Engineer: The target is a copper-binding protein from Polynucleobacter: MKKFVFGILFLITSLSWAAPDWTKAQIVKVEPERHRIVLKHERIQSIDMDAMTMLFDTAPKLNLKGYKAGDQVRFQVKISDGALEVVALEKAP

The starting design is an 85-residue minibinder: QYIEVEFPEDISVEEVLEELKAKLKDKKLYIIIRSGKRGGELFVEFDGKEQIFEFEPEDDEEKYKKQVERIVKQAIKLIEKFLNQ

Predicted complex (target, then binder):
Amino acid sequence: MKKFVFGILFLITSLSWAAPDWTKAQIVKVEPERHRIVLKHERIQSIDMDAMTMLFDTAPKLNLKGYKAGDQVRFQVKISDGALEVVALEKAP
Amino acid sequence: QYIEVEFPEDISVEEVLEELKAKLKDKKLYIIIRSGKRGGELFVEFDGKEQIFEFEPEDDEEKYKKQVERIVKQAIKLIEKFLNQ
């Protein structure tokens, strides 16, 4: 009985906390003026997409001047108006 | 409804593609494989917007074919997600 109570409490607290959905990638190419980036990315969980290399549009607010081919990064993507858009991008260890 | 699809005949994606065709309505979809022997790309244009997927080099022809089939199926699944938005 005591172990069951601990299990229920853990599940309740886990439901109240959501972590950001970040995906690791390596930059293959950056086109800052076109707001585009080519990423060799790991599995993107939010859209159930396997690891692969793709071209992405990036949100206009993202400043791509500081990133280059070969950089290890993490990113977030969303579906917007029938396309994928990178909405967050950070250097990663 | 308008679909132009250009792949090698030996890629097994027909079932997934037929499901997508039923959902497209008025939207245009172009799917083109631009393949070299040791790599290439999948070009998809959906409703005027590009998606480009790169194929990794692979010496084994059957493994390369399976990679292409997997990526095409992933692209079709992504287009289905766009349609459900």

How does it sit?

Analyst: Its fourth strand pairs with the target's, binder I52 and E54 making backbone hydrogen bonds to target L55 and T53. Its second helix lies against target M49, M52, I79 and L84, with salt bridges nearby. All structures and binding effects here are computed, not measured.

Engineer: Binder F46 grazes target G82, R70 forms a salt bridge with target D50, and F82 packs against target I79, G82, A83 and L84. Would F46N+R70Y+F82V be a step backward?

Analyst: Yes, predicted binding worsens sharply, and no reliable pose emerges. Losing a salt bridge while shrinking a hydrophobic contact may be responsible.

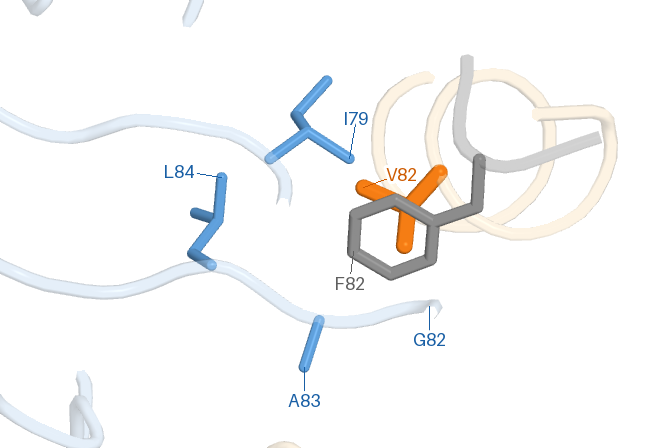
F82V beside target I79, G82, A83 and L84, with the old side chain gray, the new orange and the target blue. Each close-up shows one of several predicted models, with close polar atoms joined by dashes; the text follows the consensus of the predictions, so the two can differ.

Engineer: Binder K49 hydrogen-bonds to target D81's backbone, E50 and E56 pair with target R36 and K40, and L78 contacts target M49 and L84. Might K49E+E50R+E56S+L78F make a weaker binder?

Analyst: Yes, far weaker in the prediction, without a dependable pose. Putting arginine opposite target R36 plausibly turns attraction into repulsion.

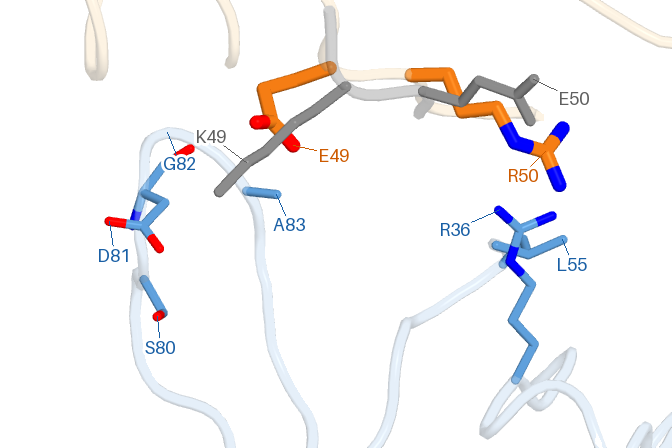
K49E and E50R near target R36, D81 and A83.

Engineer: Binder I52 rests on target L55, E56 pairs with target K40, and F82 covers the target's I79 patch. Is I52R+E56A+F82W enhancing, neutral or detrimental?

Analyst: Strongly detrimental, as modelled, with no convincing placement. Arginine brings charge to a hydrophobic contact, and tryptophan may be too bulky.

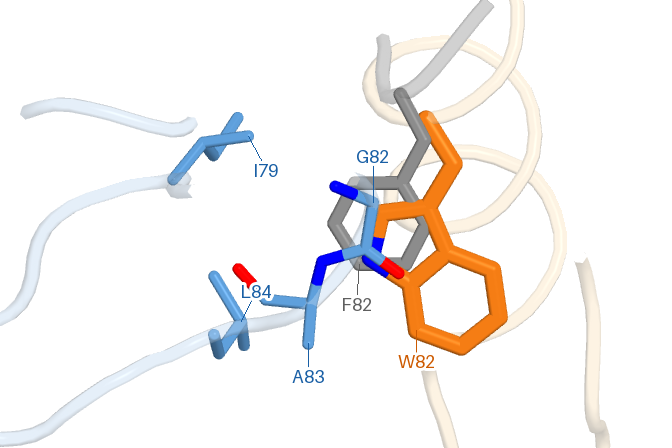
F82W overlaid on the earlier pose, beside target I79, G82, A83 and L84.

Engineer: Binder K77 binds target D48 through charge and backbone, L78 touches target M49 and L84, and Q85 touches target I79. Is K77H+L78V+Q85F worse than the starting design?

Analyst: Yes, predicted to be much worse. Histidine hydrogen-bonds to target D48 without the salt bridge, valine keeps leucine's partners, and phenylalanine finds no lasting contact. Weaker charge pairing probably contributes.

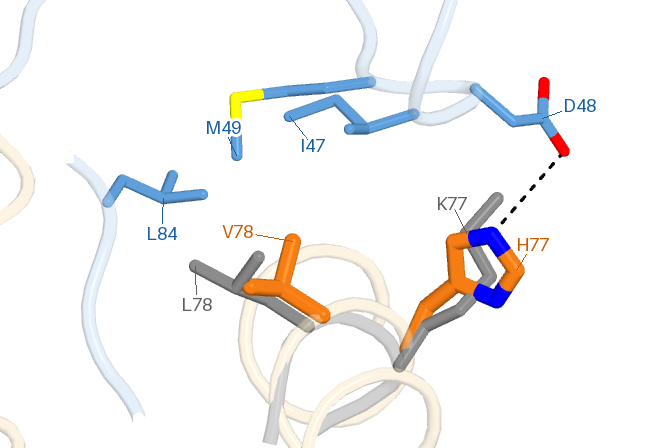
L78V and K77H near target D48, M49 and L84.

Engineer: Binder F46 grazes target G82, D47 has no stable partner, E54 pairs with target T53, and F82 covers the target's I79 patch. Assuming F46R+D47R+E54V+F82L, is binding predicted to drop?

Analyst: No, it's predicted to rise, making this the current lead. Binder R46 hydrogen-bonds to target G82's backbone, R47 brushes target D81, and V54 and L82 keep their predecessors' contacts. Binder K49 trades target D81 for a salt bridge with target E85, while binder E56 loses target K40. Added positive charge may suit this acidic edge, and valine favors strands, but no mutation can be credited alone.

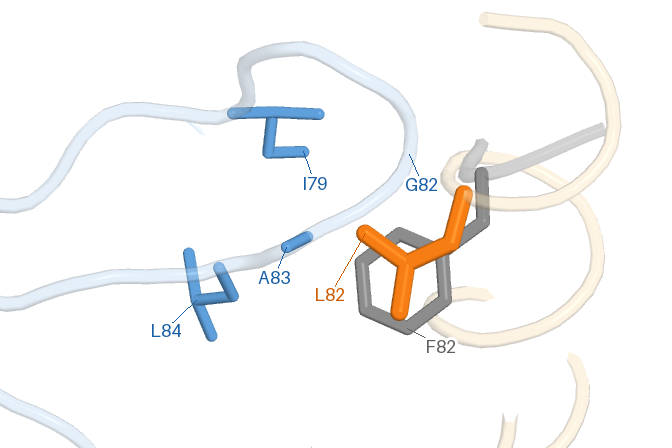
F82L against target I79, G82, A83 and L84.

Engineer: Binder E50 pairs with target R36, Q74 touches target D50 and M52, K77 holds target D48, and L78 contacts target M49 and L84. Is E50D+Q74L+K77W+L78A a poorer binder than the current lead?

Analyst: Yes, far poorer by prediction, with no credible pose. The helix probably suffers from losing polar anchors and hydrophobic bulk together.

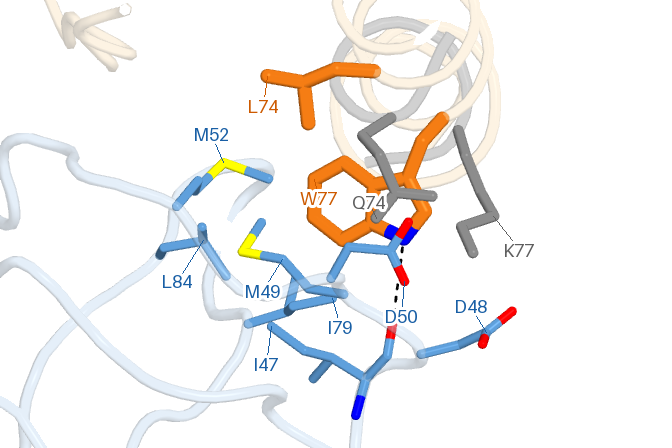
K77W and Q74L near target D48, M49, D50 and M52.

Engineer: Binder K49 touches target A83 and E85, E56 and R70 now hydrogen-bond to target T53 and A51, and L82 covers the target's I79 patch. Would K49P+E56G+R70H+L82R be a step backward?

Analyst: Yes, a large predicted one, with no settled pose. Proline could distort the strand, and arginine puts charge on a hydrophobic surface.

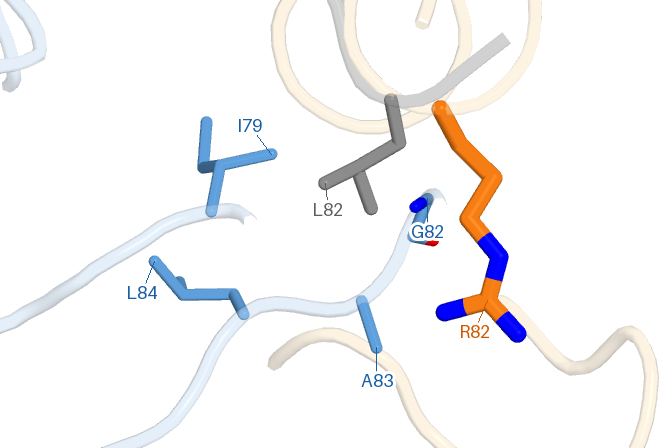
L82R overlaid on the earlier pose, beside target I79, G82, A83 and L84.

Engineer: Binder I52 pairs with target L55, V54 and E56 meet target T53, and L82 contacts the target's I79 patch. Might I52Q+V54R+E56A+L82Y weaken binding?

Analyst: Yes, greatly, according to the prediction, and the pose is unresolved. Three hydrophobic contact residues become larger or more polar, which likely spoils the fit.

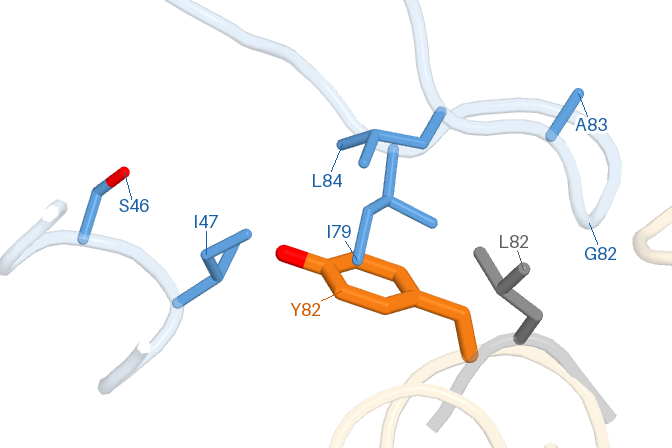
L82Y overlaid on the earlier pose, near target I47, I79, G82 and L84.

Engineer: Binder F43 and E61 have no steady target partners, while K81 leans on target I79. How would you classify F43V+E61L+K81L?

Analyst: Neutral in the prediction, so the current lead stays. Binder L81 touches target I47 and I79, though contacts elsewhere fade, including the salt bridge to target E85. Leucine can apparently stand in for lysine's hydrocarbon stem.

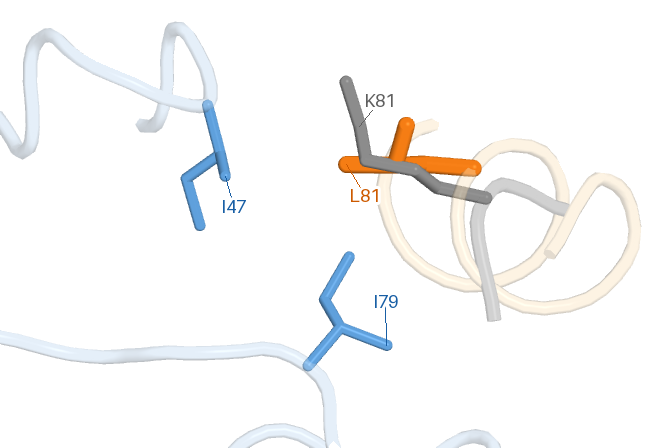
K81L beside target I47 and I79.

Engineer: Binder R47 brushes target D81, E50 pairs with target R36, Q74 hydrogen-bonds to target D50's backbone, and K81 touches target I79. Is R47M+E50V+Q74M+K81Y worse than the current lead?

Analyst: Yes, much worse, as computed. Binder M74 packs against target M49, D50 and M52, and Y81 keeps target I79, but M47 makes no stable contact. The salt bridge to target R36 and several backbone hydrogen bonds vanish, and packing seemingly cannot compensate.

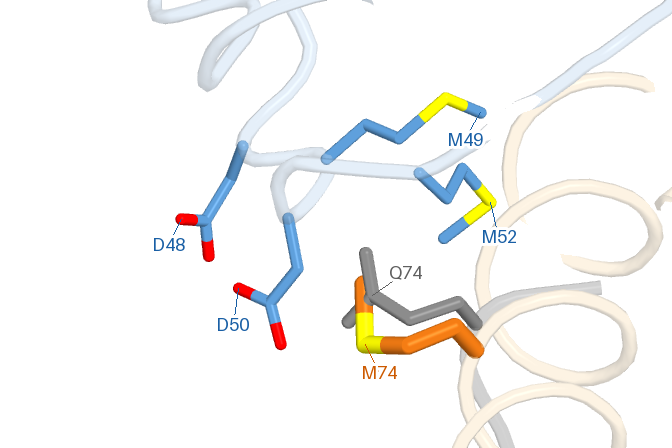
Q74M near target M49, D50 and M52.

Engineer: Binder V54 pairs with target T53, K81 touches target I79, and Q85 touches target I79 and G82. With V54A+K81N+Q85W, should binding drop?

Analyst: Yes, it's predicted to drop. Alanine preserves the strand pairing and tryptophan hydrogen-bonds to target G82's backbone, but binder R46 loses its bond there. Asparagine loses target I79, perhaps being too short and polar.

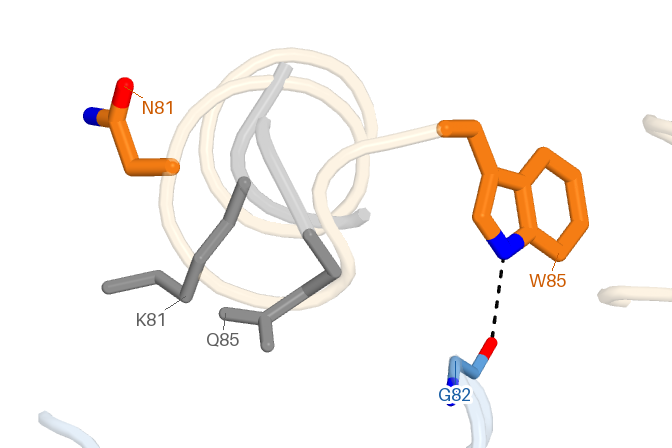
Q85W and K81N near target G82, with the old binder overlaid on the new pose.

Engineer: Binder R46 bonds to target G82, K77 holds target D48, and K81 and Q85 touch target I79. Is R46K+K77L+K81A+Q85L a poorer binder?

Analyst: Yes, predicted to be far poorer. Of the new residues, only binder L85 keeps a steady contact, with target I79. Leucine at 77 cannot pair with aspartate, and alanine at 81 probably lacks reach.

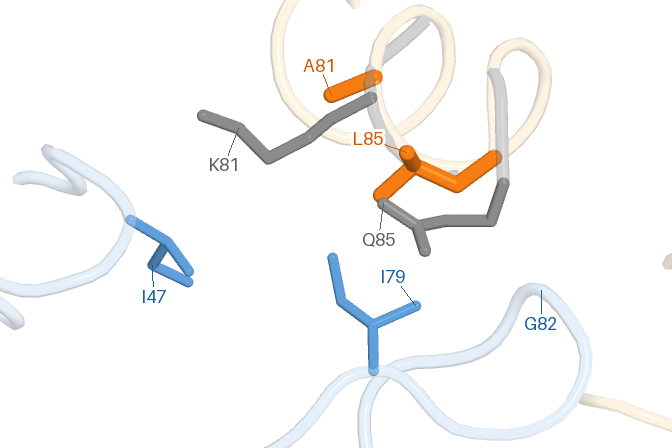
Q85L and K81A near target I47, I79 and G82.

Engineer: Binder I52 pairs with target L55, R70 bonds to target A51's backbone, and L82 covers the target's I79 patch. Would I52P+R70I+L82G be a step backward?

Analyst: Yes, modelled binding falls steeply, leaving no trustworthy pose. Proline lacks the amide hydrogen used in strand pairing, and glycine has no side chain to pack, so both are suspects.

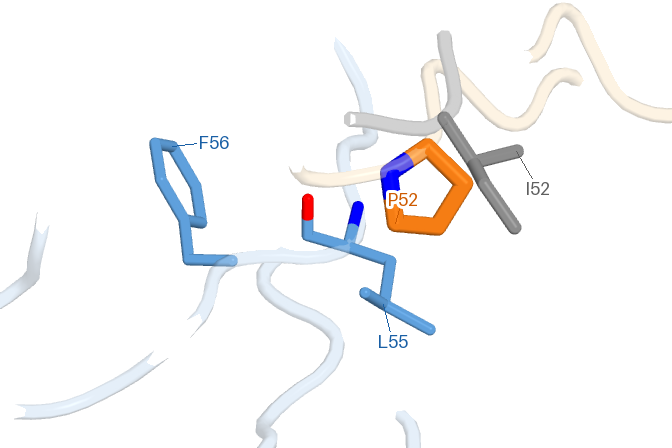
I52P overlaid on the earlier pose, beside target L55 and F56.

Engineer: Binder R47 brushes target D81, R70 bonds to target A51, K77 holds target D48, and L78 touches target M49 and L84. Might R47M+R70E+K77R+L78V make a weaker binder?

Analyst: Yes, a much weaker one is predicted. Binder positions 47, 70 and 77 lose their partners, and V78 reaches only target M49. Glutamate may be repelled by target D50, and even arginine fails to keep target D48 here, suggesting geometry matters alongside charge.

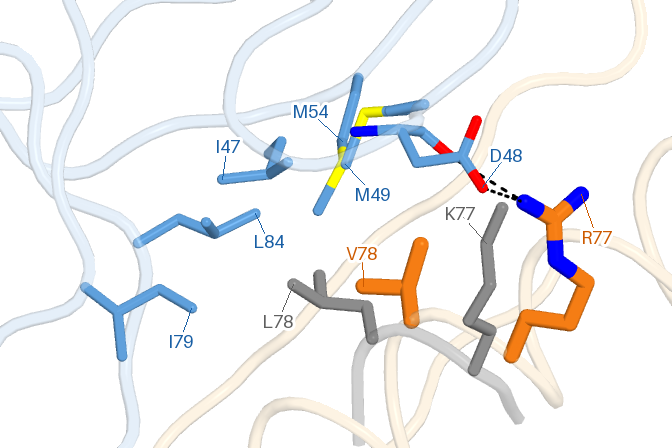
L78V and K77R near target D48, M49 and L84.

Engineer: Binder K77 pairs with target D48, while L78 and L82 share the surface around target L84. Is K77H+L78F+L82A enhancing, neutral or detrimental?

Analyst: Detrimental, by prediction. Binder F78 spreads onto target I47, I79 and A83, but A82 loses target A83 and L84, and H77 keeps a hydrogen bond without the salt bridge. Those losses may outweigh the broader packing.

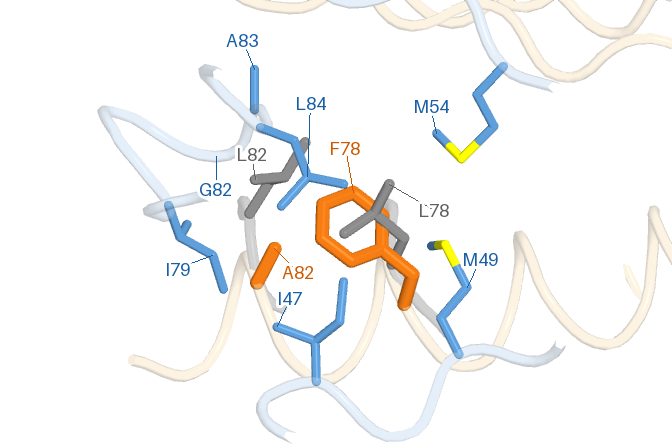
L78F and L82A against target I47, M49, I79, A83 and L84.

Engineer: Binder L42 and L83 have no stable target contacts, while Q74 bonds to target D50's backbone and packs against target D50 and M52. Is L42I+Q74E+L83E worse than the current lead?

Analyst: No, it's predicted to be better, and becomes the current lead. Binder E74 keeps glutamine's contacts despite the like charge of target D50, while I42 and E83 stay off the interface. The contacts don't explain the gain.

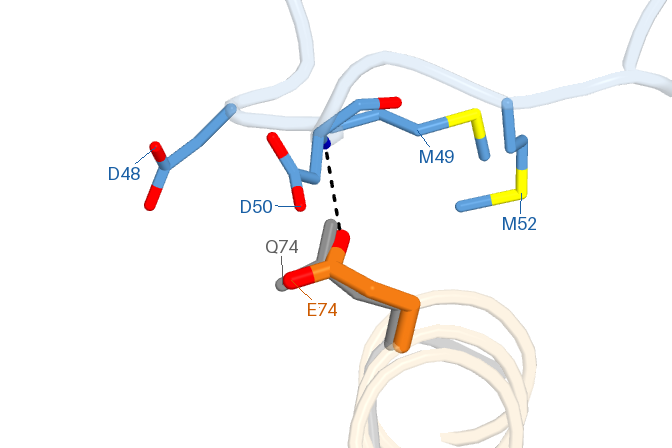
Q74E near target D50 and M52.

Engineer: Binder K49 touches target A83, E50 pairs with target R36, K77 holds target D48, and K81 contacts target I47 and I79. Assuming K49Q+E50D+K77Y+K81N, is binding expected to drop?

Analyst: Yes, it's expected to drop. Binder Q49 adds a hydrogen bond to target D57 and D50 keeps the salt bridge, but Y77 merely rests on target D48 and N81 only grazes target I79. Losing the helix lysines is the likelier cause.

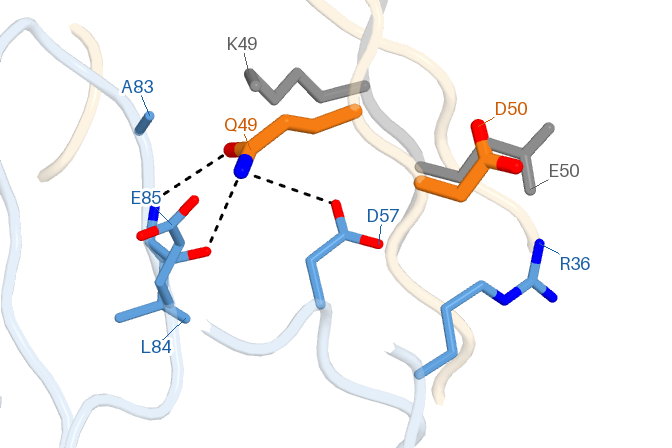
K49Q and E50D near target R36, D57 and A83.

Engineer: Which design is best overall?

Analyst: The one carrying F46R+D47R+E54V+F82L and L42I+Q74E+L83E, predicted to bind far better than the start, with a confidently modelled interface: QYIEVEFPEDISVEEVLEELKAKLKDKKLYIIIRSGKRGGEIFVERRGKEQIFVFEPEDDEEKYKKQVERIVKEAIKLIEKLENQ

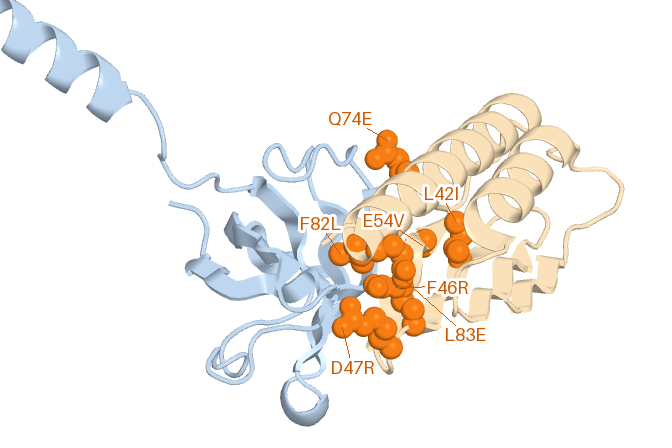
The final complex, with the target pale blue, the binder pale orange and mutated side chains as orange spheres.

Engineer: What does this target want from a binder?

Analyst: Mutations came in groups, so individual preferences are inferences. The predictions favor an intact strand, with hydrophobic binder I52, F53 and V54 along target M52 through L55. On the helix, they favor leucines at 78 and 82 over target M49, L84 and I79, and lysine or leucine at 81.

Around that core, they favor an acid at binder 50 for target R36, lysine at 77 for target D48, arginine at 70 and a hydrogen-bonding residue at 74 for target D50, and arginines at 46 and 47 for the target's D81 and G82 loop.

They disfavor proline in the pairing strand, short side chains at binder 78 or 81, tiny, charged or oversized ones at 82, and trading polar anchors for extra packing.